User: What is the target, and where does the antibody sit on it?

Target: MSGLKDSGVMETTREKQKQALKPPRKYKVILNNDDYTPMDFVIEVLMKFFNMDSERATDVMYRVHHEGRAVCGIYPADIAYTKVEQVNRFARDNEHPLLCSCEQE

Starting antibody Fv: VH: EVQLQQSGGELAKPGASVKMSCKSSGYAFASHFMHWAKQAAGAGLEWIGYIYPPNDFTAYNAAFKGKATLAADKSSSTAYMAAAALTSEDSAVYYCARSYNSYLDYWGQGTTLTVSS VL: DVLMTQAPLTLPVSLGDQASISCRSSQALKKKYGAYLLEWYLQKPGQSPALLIYKASNRYSGVPDRFSGSGSGTDFTLKISRVEAEDLGVYYCFQSYSTPMTFGGGTKLEIK

Model: The target is bacterial ClpS, an adapter protein for the ATP-dependent Clp protease. Its site spans two loops, Asn33 to Pro38 and Glu95 to Leu99, and nearby helical residues, including Met39, Met61, Tyr62, His65 and Arg92. Numbering runs sequentially along each chain, without an antibody numbering scheme.

All structures and binding effects here are computed predictions, not experimental measurements. Each step tests a mutation against the template, the best design so far.

User: Heavy-chain Tyr52, in CDR-H2, grazes the target's Asn33, Asp34 and Pro97. Is tyrosine 52 to leucine predicted to gain affinity?

Model: No, predicted affinity drops sharply, and no reliable pose emerges. The ring may support the fit between the two target loops more than its light contacts suggest.

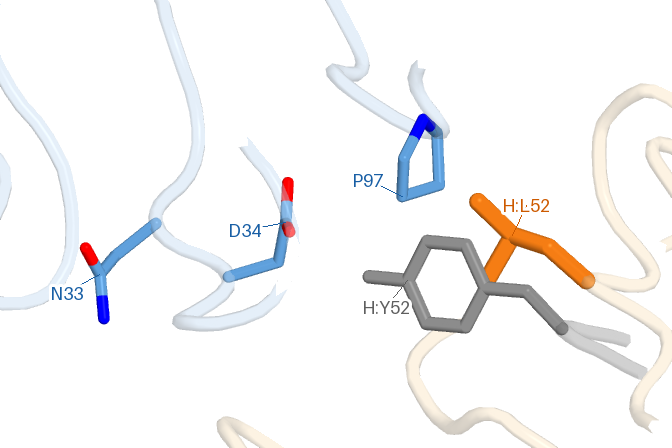
Heavy-chain tyrosine 52 to leucine near Asn33, Asp34 and Pro97, with the old side chain gray, the new one orange and target residues blue. The close-ups each come from a single predicted structure, whose polar contacts are dashed; a bond that most other predictions lack is treated as absent in the text.

User: Heavy-chain Pro54, also in CDR-H2, just reaches the target's Leu99. Is proline 54 to glycine predicted to give the better binder?

Model: No, it is predicted to be far worse, with an uncertain placement. Proline restricts the backbone, so glycine may leave this loop too flexible.

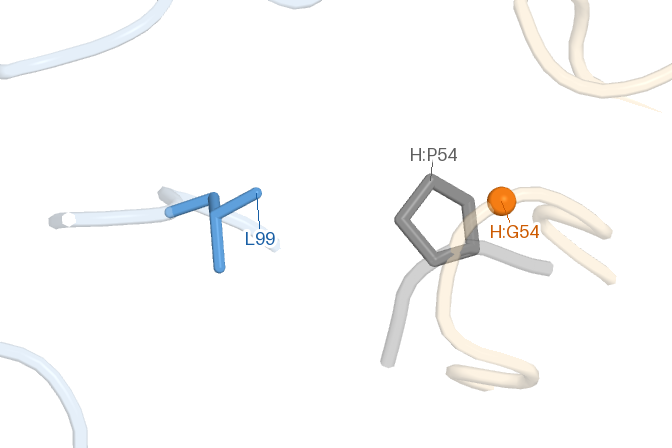
Heavy-chain proline 54 to glycine beside target Leu99.

User: Heavy-chain Phe57 in that loop rests against the target's Arg92, Glu95, His96 and Pro97. Would you expect phenylalanine 57 to leucine to help engagement?

Model: No, it should hinder engagement severely. The complex cannot be modelled with confidence. Leucine is hydrophobic too, but probably cannot cover this patch as a flat ring does.

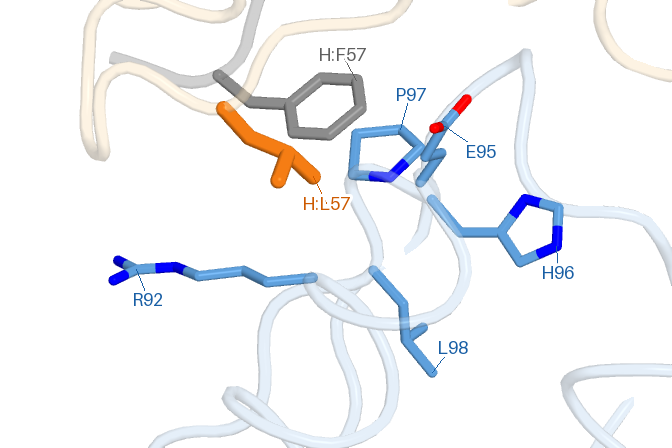
Heavy-chain phenylalanine 57 to leucine with target Arg92, Glu95, His96, Pro97 and Leu98.

User: At heavy-chain Pro54, on the edge of the target's Leu99, does proline 54 to phenylalanine make the modelled antibody stickier?

Model: No, it is predicted to be much less sticky, again without a dependable pose. Since both a tiny and a bulky replacement fare badly, proline's effect on loop shape is probably what matters.

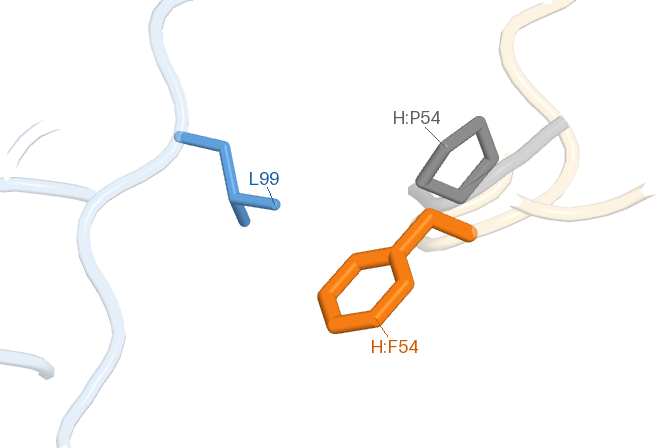
Heavy-chain proline 54 to phenylalanine beside target Leu99.

User: Heavy-chain Tyr100, in CDR-H3, brushes the target's Asp35. Can tyrosine 100 to asparagine out-bind the template in the predictions?

Model: No, they roughly tie. Asparagine makes the same marginal contact, suggesting that the ring contributes little.

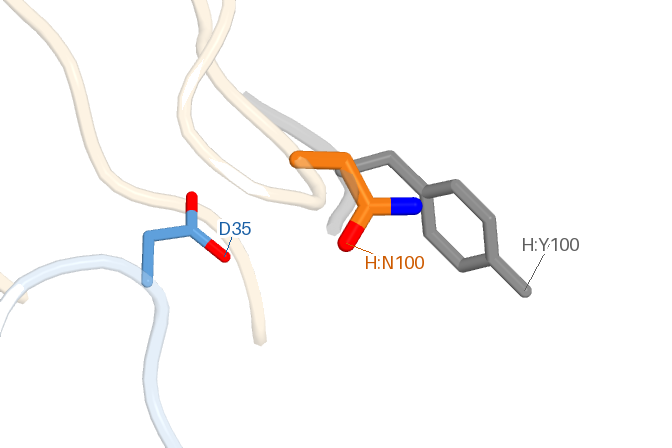
Heavy-chain tyrosine 100 to asparagine beside target Asp35.

User: Returning to heavy-chain Phe57 and its patch from target Arg92 to Pro97, is phenylalanine 57 to isoleucine a computed gain in affinity?

Model: No, it is a large computed loss, with no trustworthy pose. As with leucine, a branched aliphatic side chain seems a poor substitute for the ring.

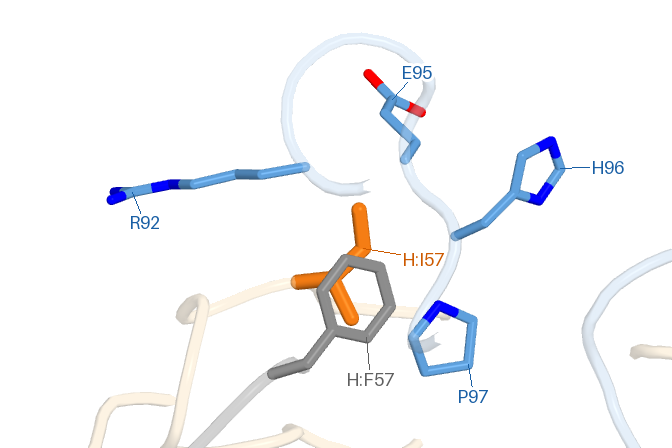
Heavy-chain phenylalanine 57 to isoleucine with target Arg92, Glu95, His96 and Pro97.

User: Heavy-chain Ser102, in CDR-H3, hydrogen-bonds through its backbone to the target's Asp35 and Tyr36. Is serine 102 to glycine predicted to bind better?

Model: Yes, it is predicted better and becomes the template. Both bonds remain, as they need no side chain. The contacts don't explain the gain, though glycine may let the loop adopt this shape with less strain.

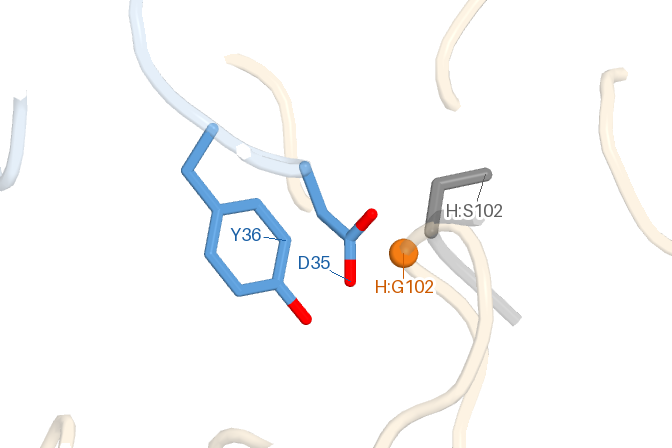
Heavy-chain serine 102 to glycine with target Asp35 and Tyr36.

User: Heavy-chain Phe33, in CDR-H1, lies against the target's Asp34, Asp35, Tyr36 and Pro97. Would you expect phenylalanine 33 to leucine to help?

Model: No, it should weaken engagement greatly. Leucine keeps Asp35 and Tyr36 but loses Asp34 and Pro97, although heavy-chain Ser99 gains packing against Tyr36. The larger ring appears necessary to bridge the two target loops.

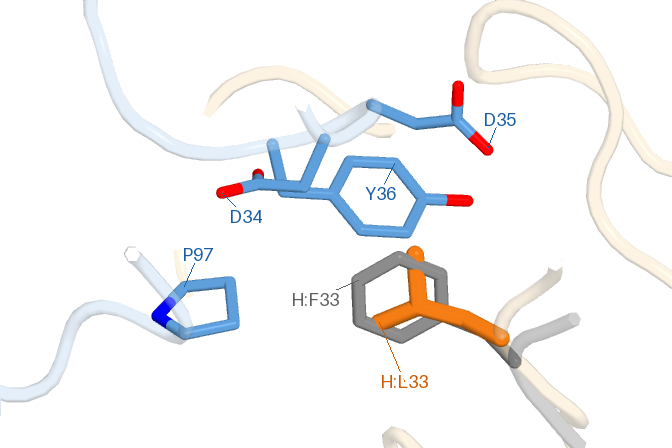
Heavy-chain phenylalanine 33 to leucine with target Asp34, Asp35, Tyr36 and Pro97.

User: In this template, heavy-chain Tyr52 leans on the target's Asp34 and Pro97. Does tyrosine 52 to methionine make the modelled binder stickier?

Model: No, it is predicted to be less sticky. Methionine finds no lasting contact. Heavy-chain Asn55 loses its hydrogen bond to the Pro97 backbone, while heavy-chain Phe33 and Phe57 lose Asp35 and Glu95, respectively. The light chain gains contacts with target Pro38 and Asp40, apparently without compensating. Together with the leucine result, this suggests that tyrosine steadies its neighbours.

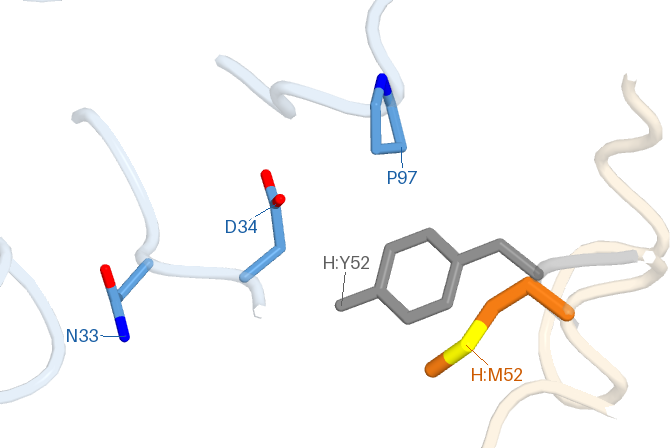
Heavy-chain tyrosine 52 to methionine near target Asn33, Asp34 and Pro97.

User: The backbone of heavy-chain Asn101, in CDR-H3, hydrogen-bonds to the target's Asp35. Can asparagine 101 to aspartate out-bind the template in the predictions?

Model: Yes, it can, and it is carried forward. Yet the backbone bond disappears, the new negative charge sits near Asp35, and heavy-chain Ser99 loses its hydrogen bond to target Tyr36. These changes look unfavorable, so the contacts leave the improvement unexplained.

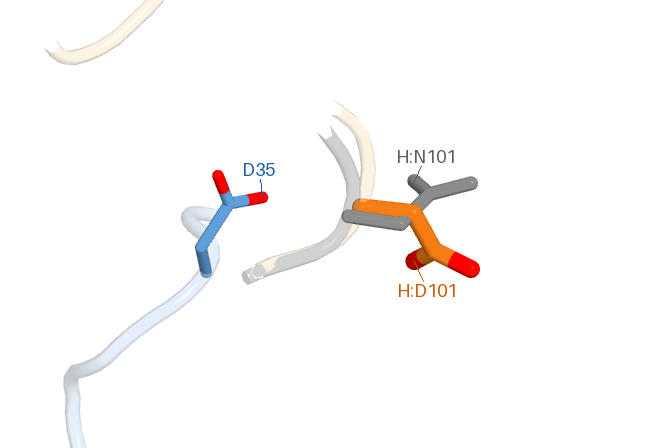
Heavy-chain asparagine 101 to aspartate beside target Asp35.

User: Heavy-chain Ser99, in the same loop, still hydrogen-bonds to the target's Asp35. Is serine 99 to glutamine predicted to raise affinity?

Model: No, predicted affinity falls steeply. Glutamine keeps that bond and presses against Asp35 and Tyr36, and heavy-chain Asp101 gains a backbone bond to Asp35. However, heavy-chain Gly102 loses its bond to Tyr36, and heavy-chain Phe33 loses contact with Asp35. The longer side chain probably crowds a tight space.

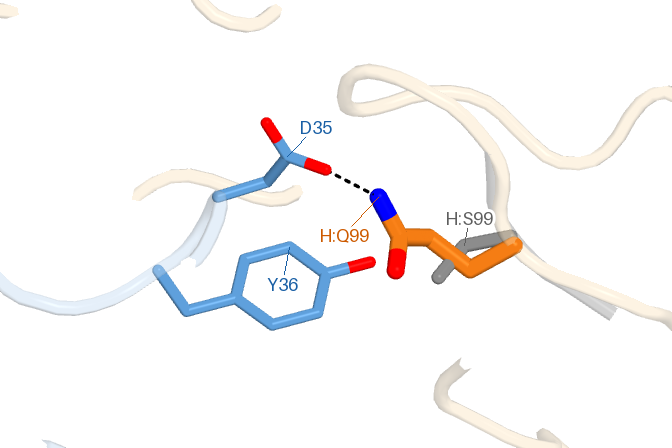
Heavy-chain serine 99 to glutamine with target Asp35 and Tyr36.

User: Light-chain Thr99, in CDR-L3, has no persistent target contact. Is threonine 99 to arginine predicted to make the better binder?

Model: Yes, it is predicted far better and becomes the template. Arginine hydrogen-bonds to the backbone of target Glu95. Light-chain Lys32 also gains bonds to the backbones of target Asp34, Asp35 and Thr37, while light-chain Tyr33 gives up Asp40 and Ile43. Arginine's reach probably adds an anchor and helps the light chain settle against this acidic site.

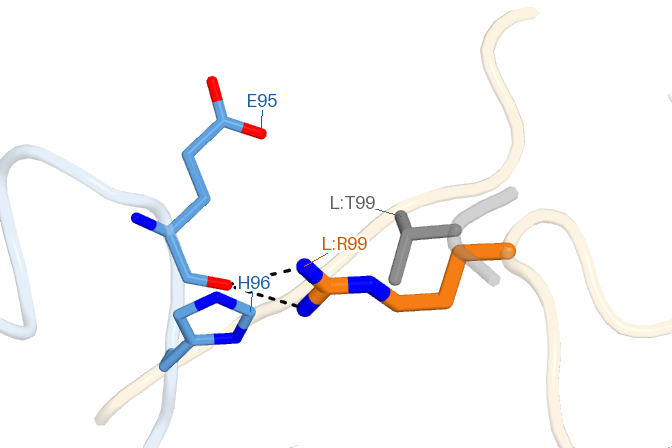
Light-chain threonine 99 to arginine with target Glu95 and His96.

User: Heavy-chain Phe57 still covers the target's Arg92, Glu95, His96 and Pro97. Would you expect phenylalanine 57 to tyrosine to help engagement?

Model: No, it should hinder it badly. Tyrosine keeps Arg92 and hydrogen-bonds to target Asp93, but loses the other three contacts. Light-chain Lys32 also loses its bond to Asp34. The hydroxyl seems to shift the ring off its patch, so being aromatic is not enough.

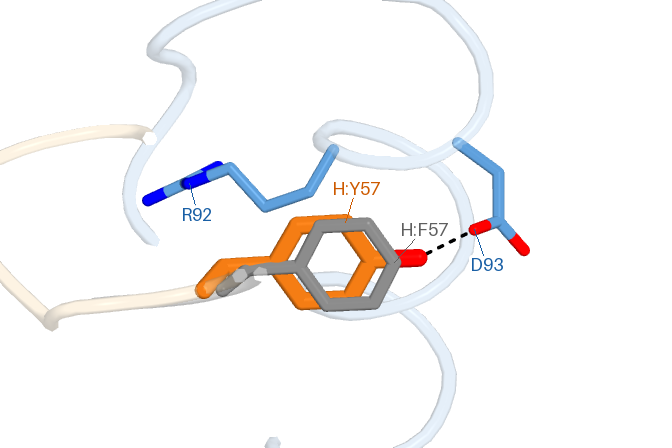
Heavy-chain phenylalanine 57 to tyrosine with target Arg92 and Asp93, the old binder overlaid on the new pose.

User: Light-chain Arg99 bonds to the backbone of target Glu95. Does arginine 99 to lysine make the modelled antibody stickier?

Model: No, it is predicted to be less sticky. Lysine retains both the charge and the bond, so the contacts don't show why. Arginine's broader, flat tip may simply fit better.

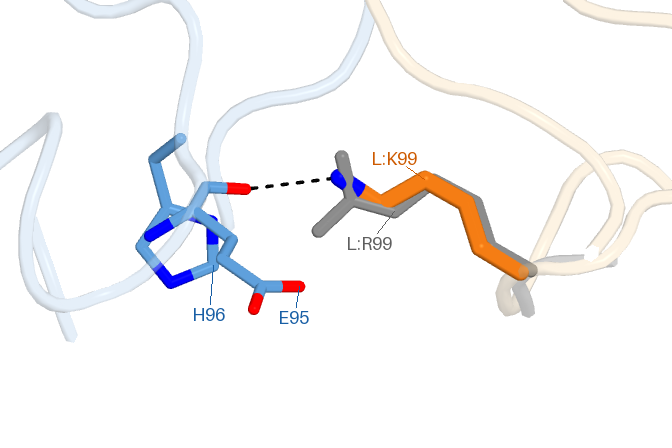
Light-chain arginine 99 to lysine with target Glu95 and His96.

User: Light-chain Tyr33, in CDR-L1, nestles against the target's Met39, Met61, Tyr62 and His65. Can tyrosine 33 to aspartate out-bind the template in the predictions?

Model: No, it falls short. Aspartate keeps Met39 and hydrogen-bonds to His65, but loses Met61 and Tyr62. Light-chain Lys31 picks up Met39, while light-chain Lys32 trades its three backbone bonds for a salt bridge with target Asp40 and contact with Ile43. A small, charged side chain probably suits this largely hydrophobic patch poorly.

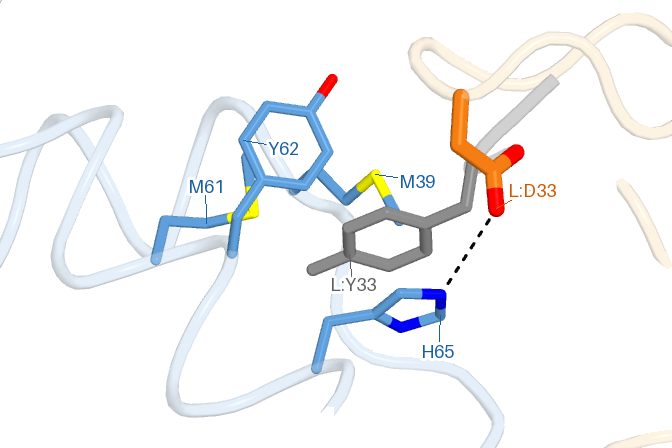
Light-chain tyrosine 33 to aspartate with target Met39, Met61, Tyr62 and His65.

User: Heavy-chain Tyr100 still only skims the target's Asp35. Is tyrosine 100 to threonine a predicted gain in affinity?

Model: No, predicted affinity is about unchanged, so the template stays. Threonine skims Asp35 too, reinforcing the impression that this position is tolerant.

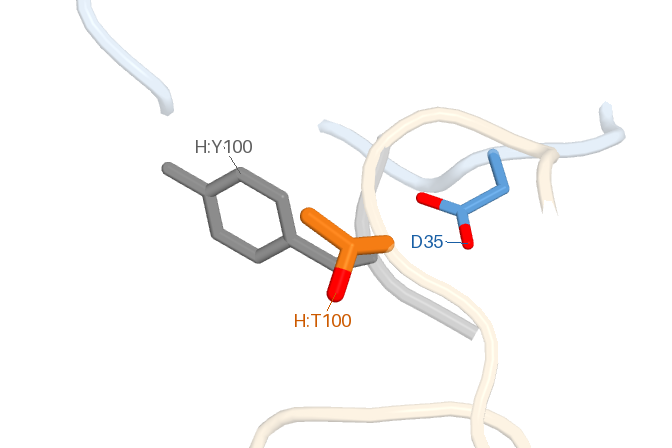
Heavy-chain tyrosine 100 to threonine beside target Asp35.

User: Which design comes out best?

Model: It combines heavy-chain serine 102 to glycine, heavy-chain asparagine 101 to aspartate and light-chain threonine 99 to arginine. It is predicted to bind far better than the start, with a confidently modelled interface.

Final design: VH: EVQLQQSGGELAKPGASVKMSCKSSGYAFASHFMHWAKQAAGAGLEWIGYIYPPNDFTAYNAAFKGKATLAADKSSSTAYMAAAALTSEDSAVYYCARSYDGYLDYWGQGTTLTVSS VL: DVLMTQAPLTLPVSLGDQASISCRSSQALKKKYGAYLLEWYLQKPGQSPALLIYKASNRYSGVPDRFSGSGSGTDFTLKISRVEAEDLGVYYCFQSYSRPMTFGGGTKLEIK

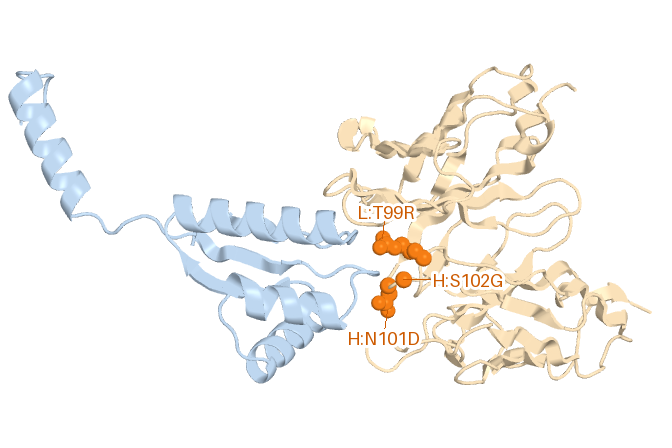
The whole final complex, with the target pale blue, the binder pale orange and side chains that differ from the start as orange spheres.

User: What does this target want from a binder?

Model: The predictions favor heavy-chain rings against its two loops: Phe33 bridging them, Tyr52 beside Asp34, and Phe57 over Arg92 and Glu95 to Pro97. Heavy-chain Pro54 probably holds CDR-H2 in shape. Near target Asp35 and Tyr36, they favor a small heavy-chain Ser99, Gly102 and, for unclear reasons, Asp101, while heavy-chain position 100 accepts smaller polar residues. Heavy-chain His35 and Tyr50 and light-chain Met101 also contact Tyr36, but are untested.

On the light chain, they favor Arg99 reaching the target's Glu95 backbone and Tyr33 covering the helical patch, with Lys32 bonding to the backbone around Asp35.

They argue against aliphatic replacements for the three heavy-chain rings, a hydroxyl on heavy-chain Phe57, replacing heavy-chain Pro54, extra bulk at heavy-chain 99, and aspartate at light-chain 33. An added polar contact is a poor trade when it displaces well-fitted packing.